Substitutions in a minibinder against an antibiotic biosynthesis monooxygenase

The target was an antibiotic biosynthesis monooxygenase from Actinomycetes.

Target sequence: MLVFINRFTVSGDPLEFERAFAETAAHLTRQPGFIRYRLVRSTQDPHSYANVAEWETAAALREALRGPEFDDHARRLRELARSEPQFYEVVTETDAIRSRR

Starting minibinder sequence: NNDIPASPEDREILAQAEPLLAEIYRDRKAGASPKELRKKFDKVFELLEKVDRNSDLAKAVYNRADMMYVKARIQ

Predicted complex (target, then binder):
């Protein structure tokens, strides 16, 4: 499993960025090997966002970014934000263990 | 799991991919067009598709190629 984190510094309107991101995500969530994503915004800086996504493999992400439809999405997002993508692997994972009694 | 060596055939293919990746890196730094980079990436992945991904060498080359591609497409 690949964890893909892409940090954005939004230069324009954050609502426009969120709409553009949602359209890109609608395309990517249909691609083979997509697992899930969260688009998050900094509580300290309203122009700072990150996409925290999970893909089965880095190759699946590469194939999802291939082709002309993604070119149009990428161009729109670059006009609204600068980005810093990074690849991560899971080192440790756990869920909350809660007992109410 | 111990180190898994690439077969002689796979090592030869990976050796062909390595200089292409180095060329892509230099071209991107020099401002090559996205179209030019995509053509070279296509060559790299065509080679890598022929390789058994189980070896440590193949995993390293794939990881670098995938990361370079994604960065080139997003940034």
């Amino acid at each position: 499993m690949l964890v893909f984190i892409n940090r954005f510094t939004v230069s324009g309107d954050p609502l426009e960025f969120e709409r553009a991101f949602a359209e890109t995500a609608a395309h990517l969530t249909r691609q083979p090997g997509f697992i899930r994503y969260r688009l998050v915004r900094s509580t300290q800086d309203p122009h700072s966002y990150a996409n925290v996504a999970e893909w089965e493999t880095a190759a699946a992400l590469r194939e999802a970014l291939r082709g002309p439809e993604f070119d149009d999405h990428a161009r729109r997002l670059r006009e609204l934000a600068r980005s810093e993508p990074q690849f991560y692997e899971v080192v440790t994972e756990t869920d909350a263990i809660r007992s109410r009694r | 799991n111990n180190d898994i060596p690439a077969s002689p055939e796979d090592r030869e293919i990976l050796a062909q991919a390595e200089p292409l990746l180095a060329e892509i890196y230099r071209d991107r730094k020099a401002g090559a067009s996205p179209k030019e980079l995509r053509k070279k990436f296509d060559k790299v992945f065509e080679l890598l598709e022929k390789v058994d991904r189980n070896s440590d060498l193949a995993k390293a080359v794939y990881n670098r190629a995938d990361m370079m591609y994604v960065k080139a497409r997003i940034q």

All structures and binding effects described here were predicted by computation, and none was measured in an experiment.

1. The variant with R to Y at position 38, I to H at position 74 and Q to H at position 75 was predicted to lose much of its affinity relative to the starting design, the first baseline. Binder R38 had made no steady contact, I74 had rested against target F4 and L65, and the terminal Q75 had touched target P85 and hydrogen-bonded to the S83 backbone. No reliable bound structure emerged, so the loss could not be assigned to any one substitution.

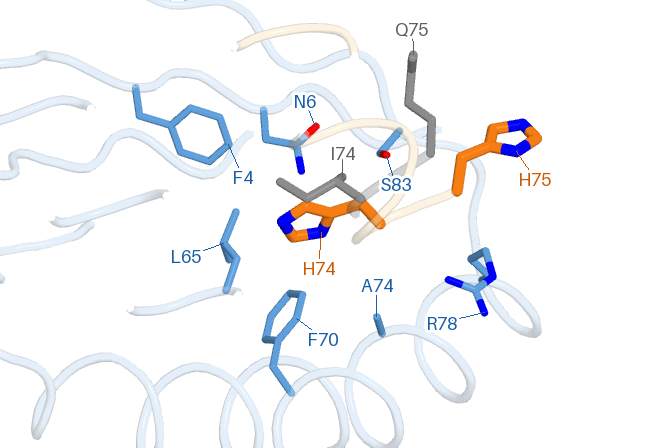
I to H at position 74 and Q to H at position 75, with old side chains gray, new ones orange, and target residues including F4, L65 and S83 blue. Only one of the repeated predictions is pictured each time, with dashes for its possible hydrogen bonds; the text counts only contacts that most of the models share.

2. Status of R to P at position 73: predicted affinity fell far below the baseline. From the binder's third helix, R73 had formed a salt bridge with target D71 and hydrogen bonds to the backbone of target L65 and G67, while its own backbone bonded to target R78. The variant could not be placed with confidence. Proline lacks an amide hydrogen and may have distorted the end of the helix.

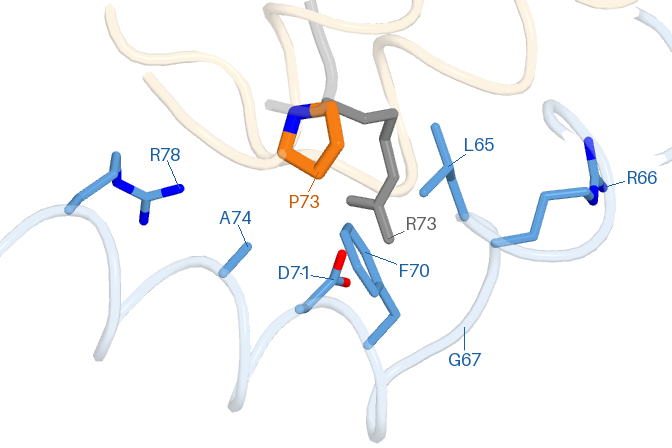
R to P at position 73, beside target L65, G67, D71 and R78.

3. The mutant carried F to Y at position 45, V to D at position 70 and I to T at position 74; predicted binding was greatly diminished. Binder F45 had leaned on target R62, and V70 had sat among target F4, L61, L65 and F87, beside binder I74. Burying a carboxylate in that nonpolar patch was a plausible cause, although the complex was uncertain and the substitutions came together.

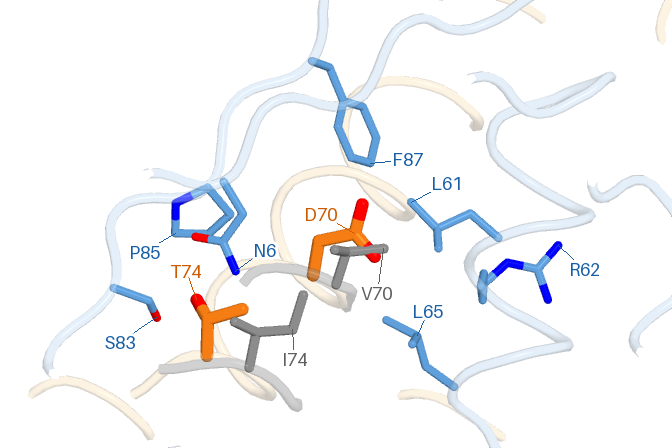
I to T at position 74 and V to D at position 70, overlaid on the baseline pose near target L61, L65 and F87.

4. The variant with R to Y at position 73 and I to Q at position 74 was expected to bind far more weakly. It replaced both the arginine that reached target D71 and the isoleucine that covered target F4 and L65. Without a dependable model of the complex, the two effects could not be separated.

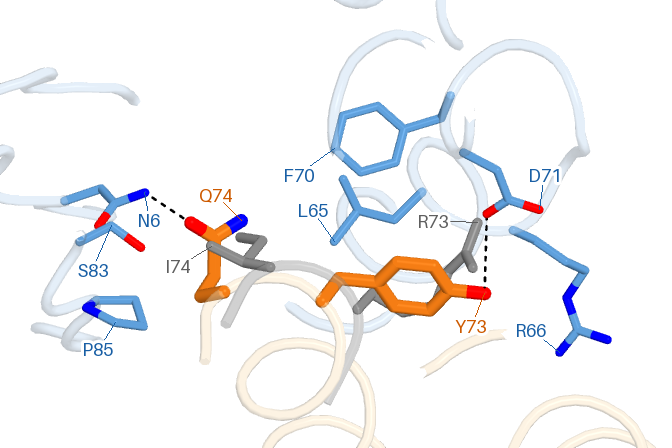
R to Y at position 73 and I to Q at position 74, near target L65, F70 and D71.

5. Status of Y to I at position 69 with I to L at position 74: computed affinity dropped sharply. Binder Y69 had lain against target R62, and I74 against target F4 and L65. Both replacements were hydrophobic, yet no convincing binding mode remained, suggesting that side-chain shape mattered at one or both sites.

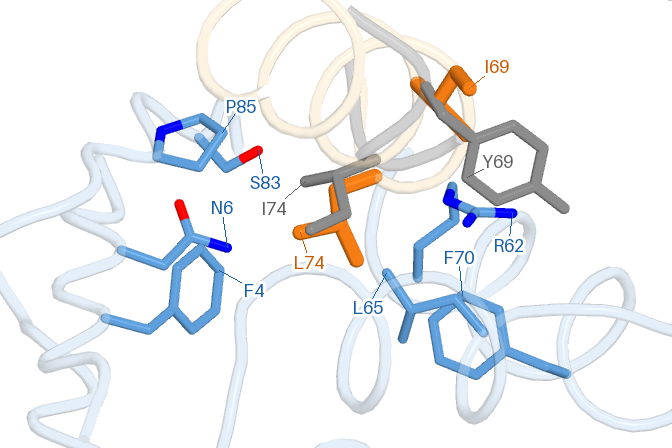
I to L at position 74 and Y to I at position 69, near target F4, R62 and L65.

6. The mutant combined Y to Q at position 69 with I to S at position 74; modelled binding was much reduced. Smaller polar groups replaced the ring beside target R62 and the branched chain beside target F4 and L65. Lost packing surface may have contributed, but the new contacts could not be established.

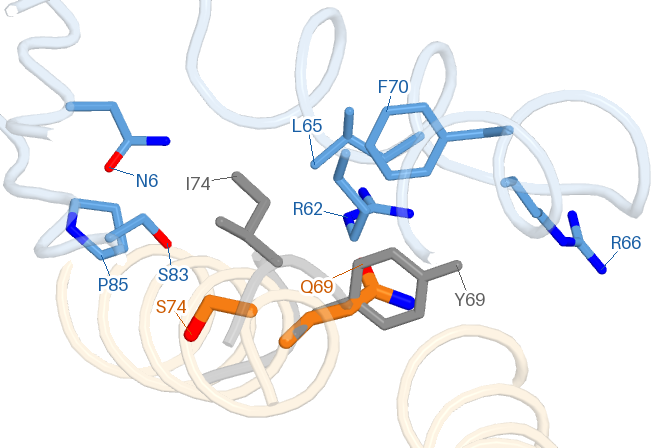
I to S at position 74 and Y to Q at position 69, overlaid on the baseline pose near target R62 and L65.

7. The variant with R to K at position 38, F to Y at position 45 and M to L at position 67 was predicted to gain affinity. In the binder's second helix, Y45 kept the packing against target R62 and added a hydrogen bond to it, while K38, like the arginine, had no steady partner. Binder M67 had touched only target F87, whereas L67 also reached L2 and A58, although binder V70 lost touch with target F4. The new hydroxyl, the broader nonpolar fit, or both probably helped. All three substitutions entered the baseline.

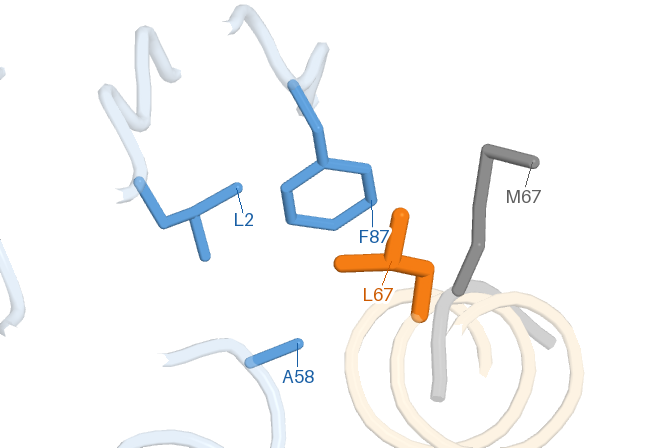
M to L at position 67, among target L2, A58 and F87.

8. Status of Y to W at position 45, R to D at position 73 and Q to W at position 75: predicted affinity fell steeply from the new baseline. The tyrosine that bonded to target R62 was gone, a bulky ring replaced the glutamine beside target P85, and an acid replaced the partner of target D71. Crowding and charge repulsion were both possible, but no trustworthy structure distinguished them.

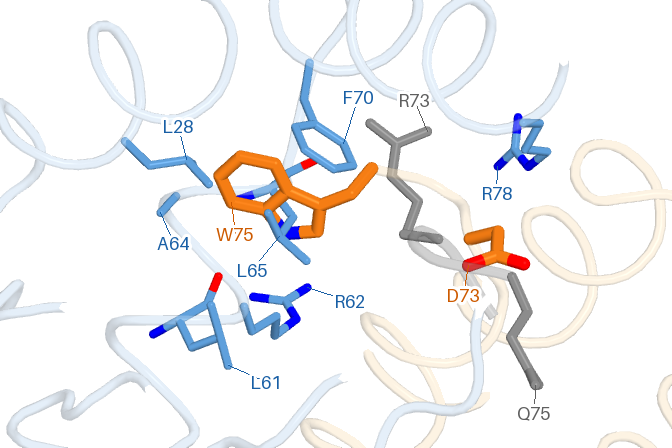
Q to W at position 75 and R to D at position 73, overlaid on the baseline pose near target L65, F70 and R78.

9. The mutant carried L to V at position 67 and A to Q at position 72; predicted binding was diminished. Binder V67 kept target F87 but no longer reached L2 or A58, and neither residue at position 72 made steady contact. Binder D66 also lost target A59, and binder R53 came near the like-charged target R62. Valine was probably too short, although its effect was not isolated.

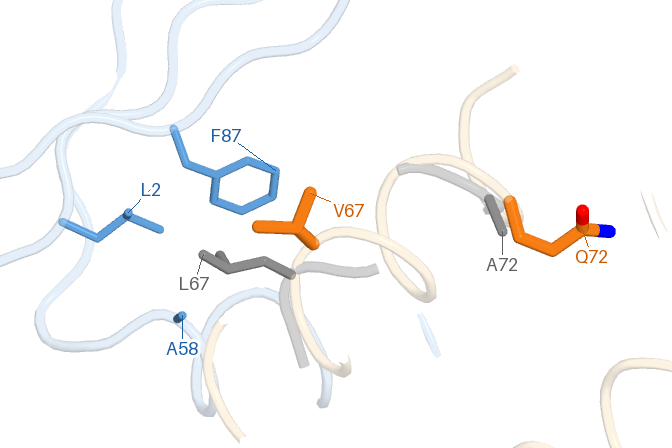
L to V at position 67 and A to Q at position 72, with target L2, A58 and F87.

10. The variant with Y to W at position 45, V to L at position 70 and Q to K at position 75 was predicted to lose much of its affinity. Binder V70 had fitted among target L61, R62, L65 and F87, with Y45 at target R62 and Q75 at target R78, S83 and P85. The new arrangement was unresolved. Larger side chains may have crowded the interface, or target R78 may have repelled the lysine.

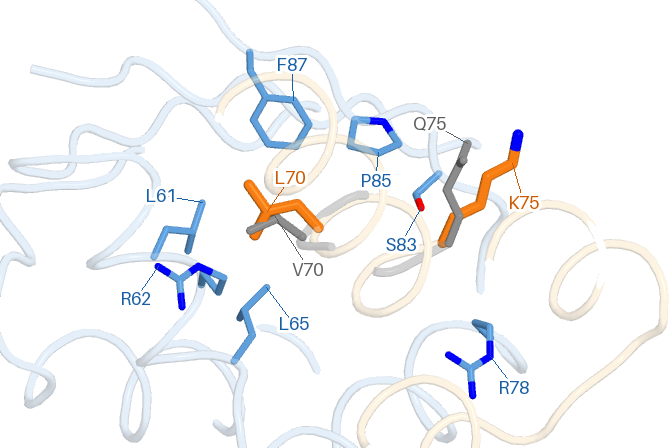
V to L at position 70 and Q to K at position 75, near target L61, L65, R78 and F87.

11. Status of D to V at position 66 with K to L at position 71: expected affinity was far lower. Binder D66 had nestled against target A58 and A59 and formed a salt bridge with R62, while binder K71 had lain across target P85 and F87. No credible complex was found. Valine could not replace the ion pair, a likely cost, though the leucine may also have contributed.

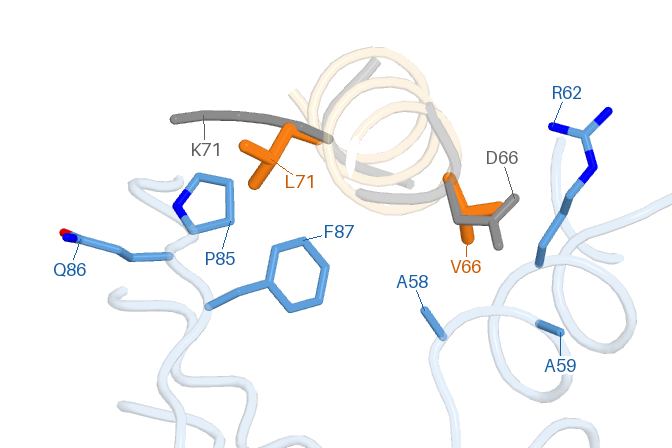
D to V at position 66 and K to L at position 71, near target A58, R62, P85 and F87.

12. The mutant carried only D to W at position 66; computed binding was severely diminished. Although its placement was uncertain, this variant showed that changing this position alone could undo the predicted interface. The large neutral indole could form no salt bridge with target R62 and probably fitted poorly against target A58 and A59.

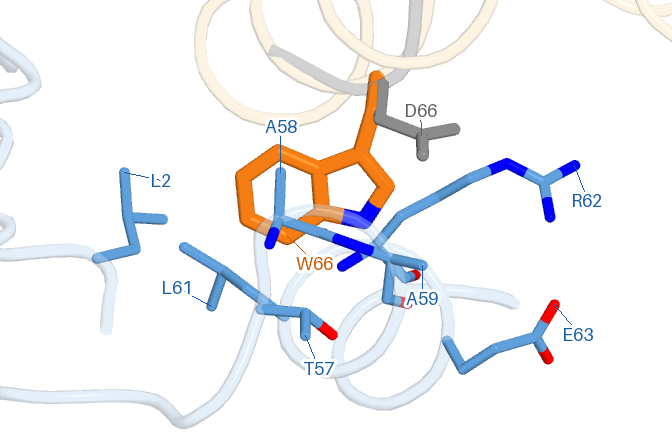
D to W at position 66, overlaid on the baseline pose near target A58, A59 and R62.

13. The variant with D to E at position 66 and R to Y at position 73 was predicted to bind far less tightly. Binder E66 kept the salt bridge to target R62 but exchanged contact with A59 for F87, and binder Y73 retained only the backbone hydrogen bond to target R78. Binder L67 left target L2 and A58 for Q86, while V70 traded target R62 for F4. Either substitution might have shifted the helix, and preserving the acid was not enough in this pairing.

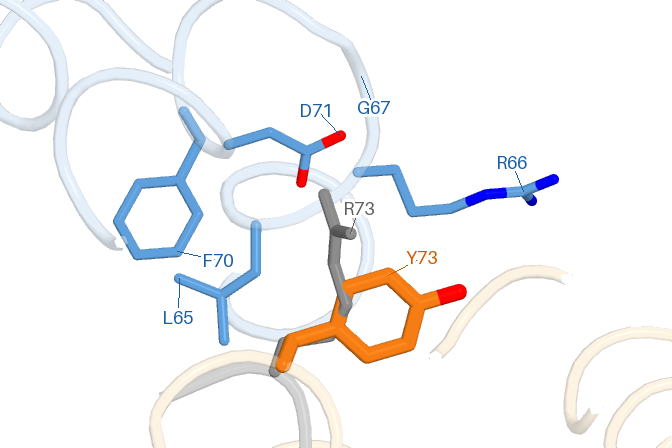
R to Y at position 73, beside target L65, G67 and D71.

14. Status of Y to F at position 45 with D to P at position 66: modelled affinity declined greatly. Both substitutions removed polar partners of target R62, the hydroxyl of binder Y45 and the carboxylate of binder D66. Proline may also have disrupted the third helix, but the complex was too uncertain to show this.

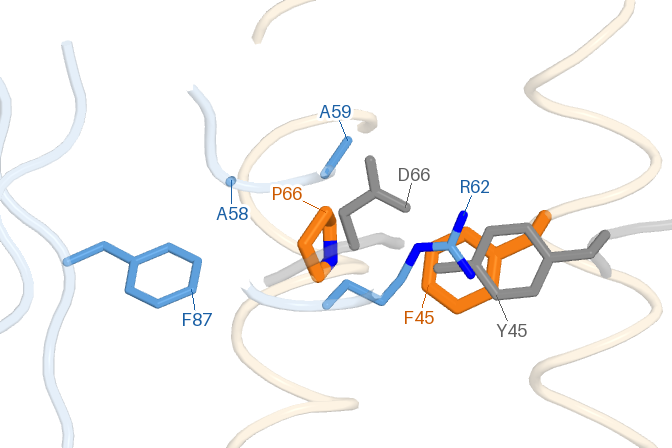
D to P at position 66 and Y to F at position 45, near target A58, A59 and R62.

15. The mutant carried Y to Q at position 45; predicted binding was diminished. Binder Q45 still touched target R62 but made no hydrogen bond to it, and binder R73 lost its bond to the target G67 backbone. A flexible amide seemed a poor substitute for a rigid ring that both supported the arginine and offered it a hydroxyl.

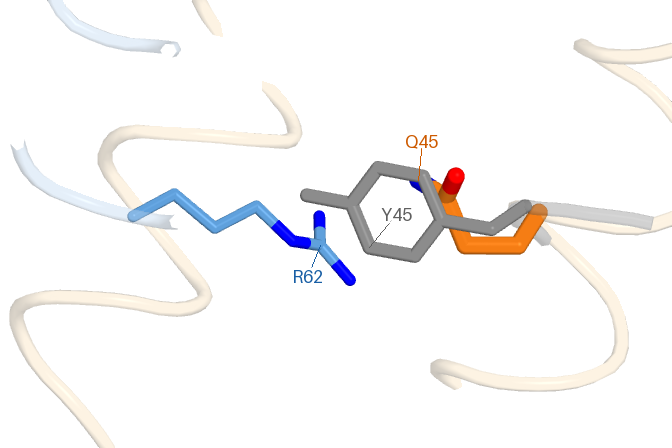
Y to Q at position 45, beside target R62.

16. The variant with R to M at position 73 was predicted to gain affinity. Binder M73 kept the backbone hydrogen bond to target R78 but gave up the arginine's contacts with target L65, G67 and D71. Binder K38 took over the salt bridge to D71, and binder Y69 gained packing against target R66. The arginine thus appeared dispensable, perhaps because a neutral, helix-compatible methionine left the acid free for another partner. M73 joined the baseline.

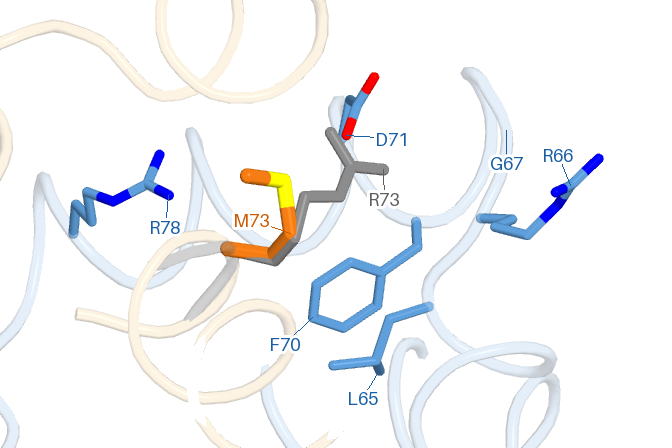
R to M at position 73, near target L65, R66, D71 and R78.

17. Status of S to P at position 33 with I to T at position 74: predicted affinity improved over the baseline. Binder position 33, in a loop, made no steady contact before or after. Binder T74 kept target F4 and P85, released L65 and F70, and gained backbone hydrogen bonds to the target strand residues N6 and S83. Elsewhere, binder K38 bonded to the target R66 backbone, Y69 reached target L65 and V70 regained target F4, while K71 lost its packing on target P85 and Q75 its bond to target S83. The smaller threonine may have let the helix end settle against the strands, though a contribution from proline could not be excluded. Both substitutions were carried forward.

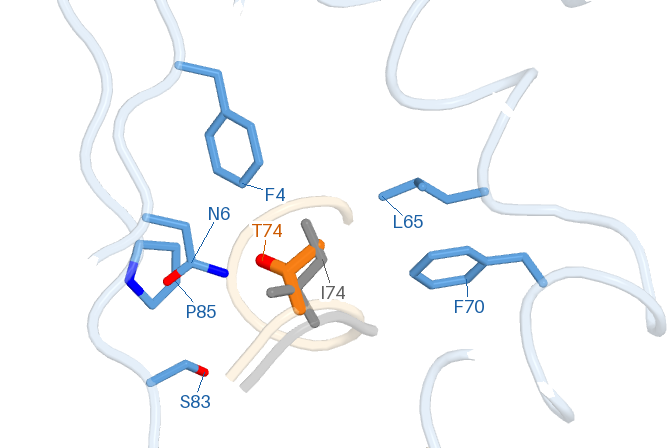
I to T at position 74, near target F4, N6, S83 and P85.

18. The mutant carried K to Y at position 38; computed binding was diminished. Binder Y38 lay against target R66 and bonded to the G67 backbone, replacing the lysine's salt bridge to target D71 and its bond to the R66 backbone. Binder D66 shifted its packing from target A58, A59 and R62 to F87. A new salt bridge from binder D42 to target R66 and a hydrogen bond from binder Y69 to the target R62 backbone apparently did not compensate.

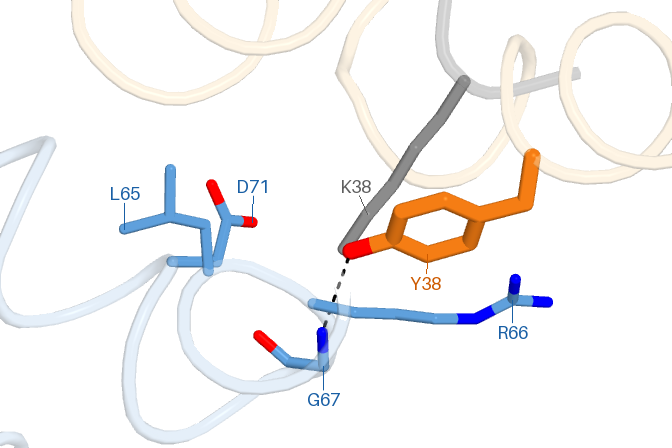
K to Y at position 38, beside target R66, G67 and D71.

The best design came from trial 17 and was predicted to bind far better than the start, with a confidently modelled interface. It carried S to P at position 33, R to K at position 38, F to Y at position 45, M to L at position 67, R to M at position 73 and I to T at position 74.

Final minibinder sequence: NNDIPASPEDREILAQAEPLLAEIYRDRKAGAPPKELKKKFDKVYELLEKVDRNSDLAKAVYNRADLMYVKAMTQ

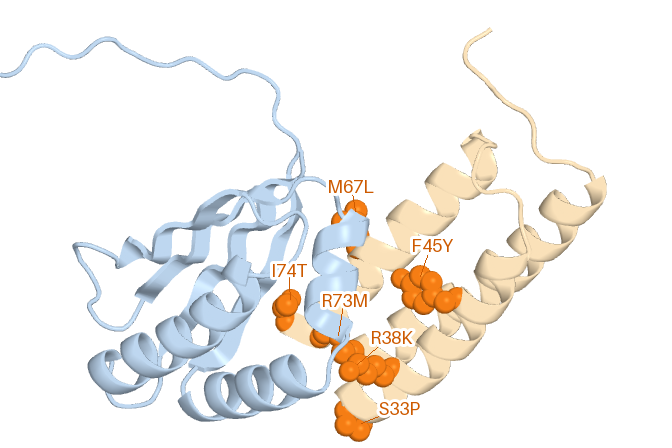
The final complex, with the target pale blue, the binder pale orange and the side chains that differ from the start as orange spheres.

The predictions favored a binder whose third helix laid closely sized nonpolar side chains on the target: valine at position 70 against target F4, L61, L65 and F87, and leucine at position 67 against target L2, A58 and F87. Around target R62 they favored binder D66 as the counter-charge, with Y45 and Y69 supplying aromatic packing, which persisted in the final model even though the Y45 hydrogen bond did not.

Toward the other end of the site, the preferred binder had K38 paired with target D71, K71 along target P85 and F87, a flexible neutral M73, and a compact T74 whose backbone met target N6 and S83, followed by Q75 at target R78 and P85. The predictions disfavored proline in the third helix, tryptophan at position 66, glutamine at 45 and tyrosine at 38. Charge or extra bulk at position 70, a shorter chain at 67 and loss of the ring at 69 also appeared unfavorable, although these were tested only alongside other substitutions.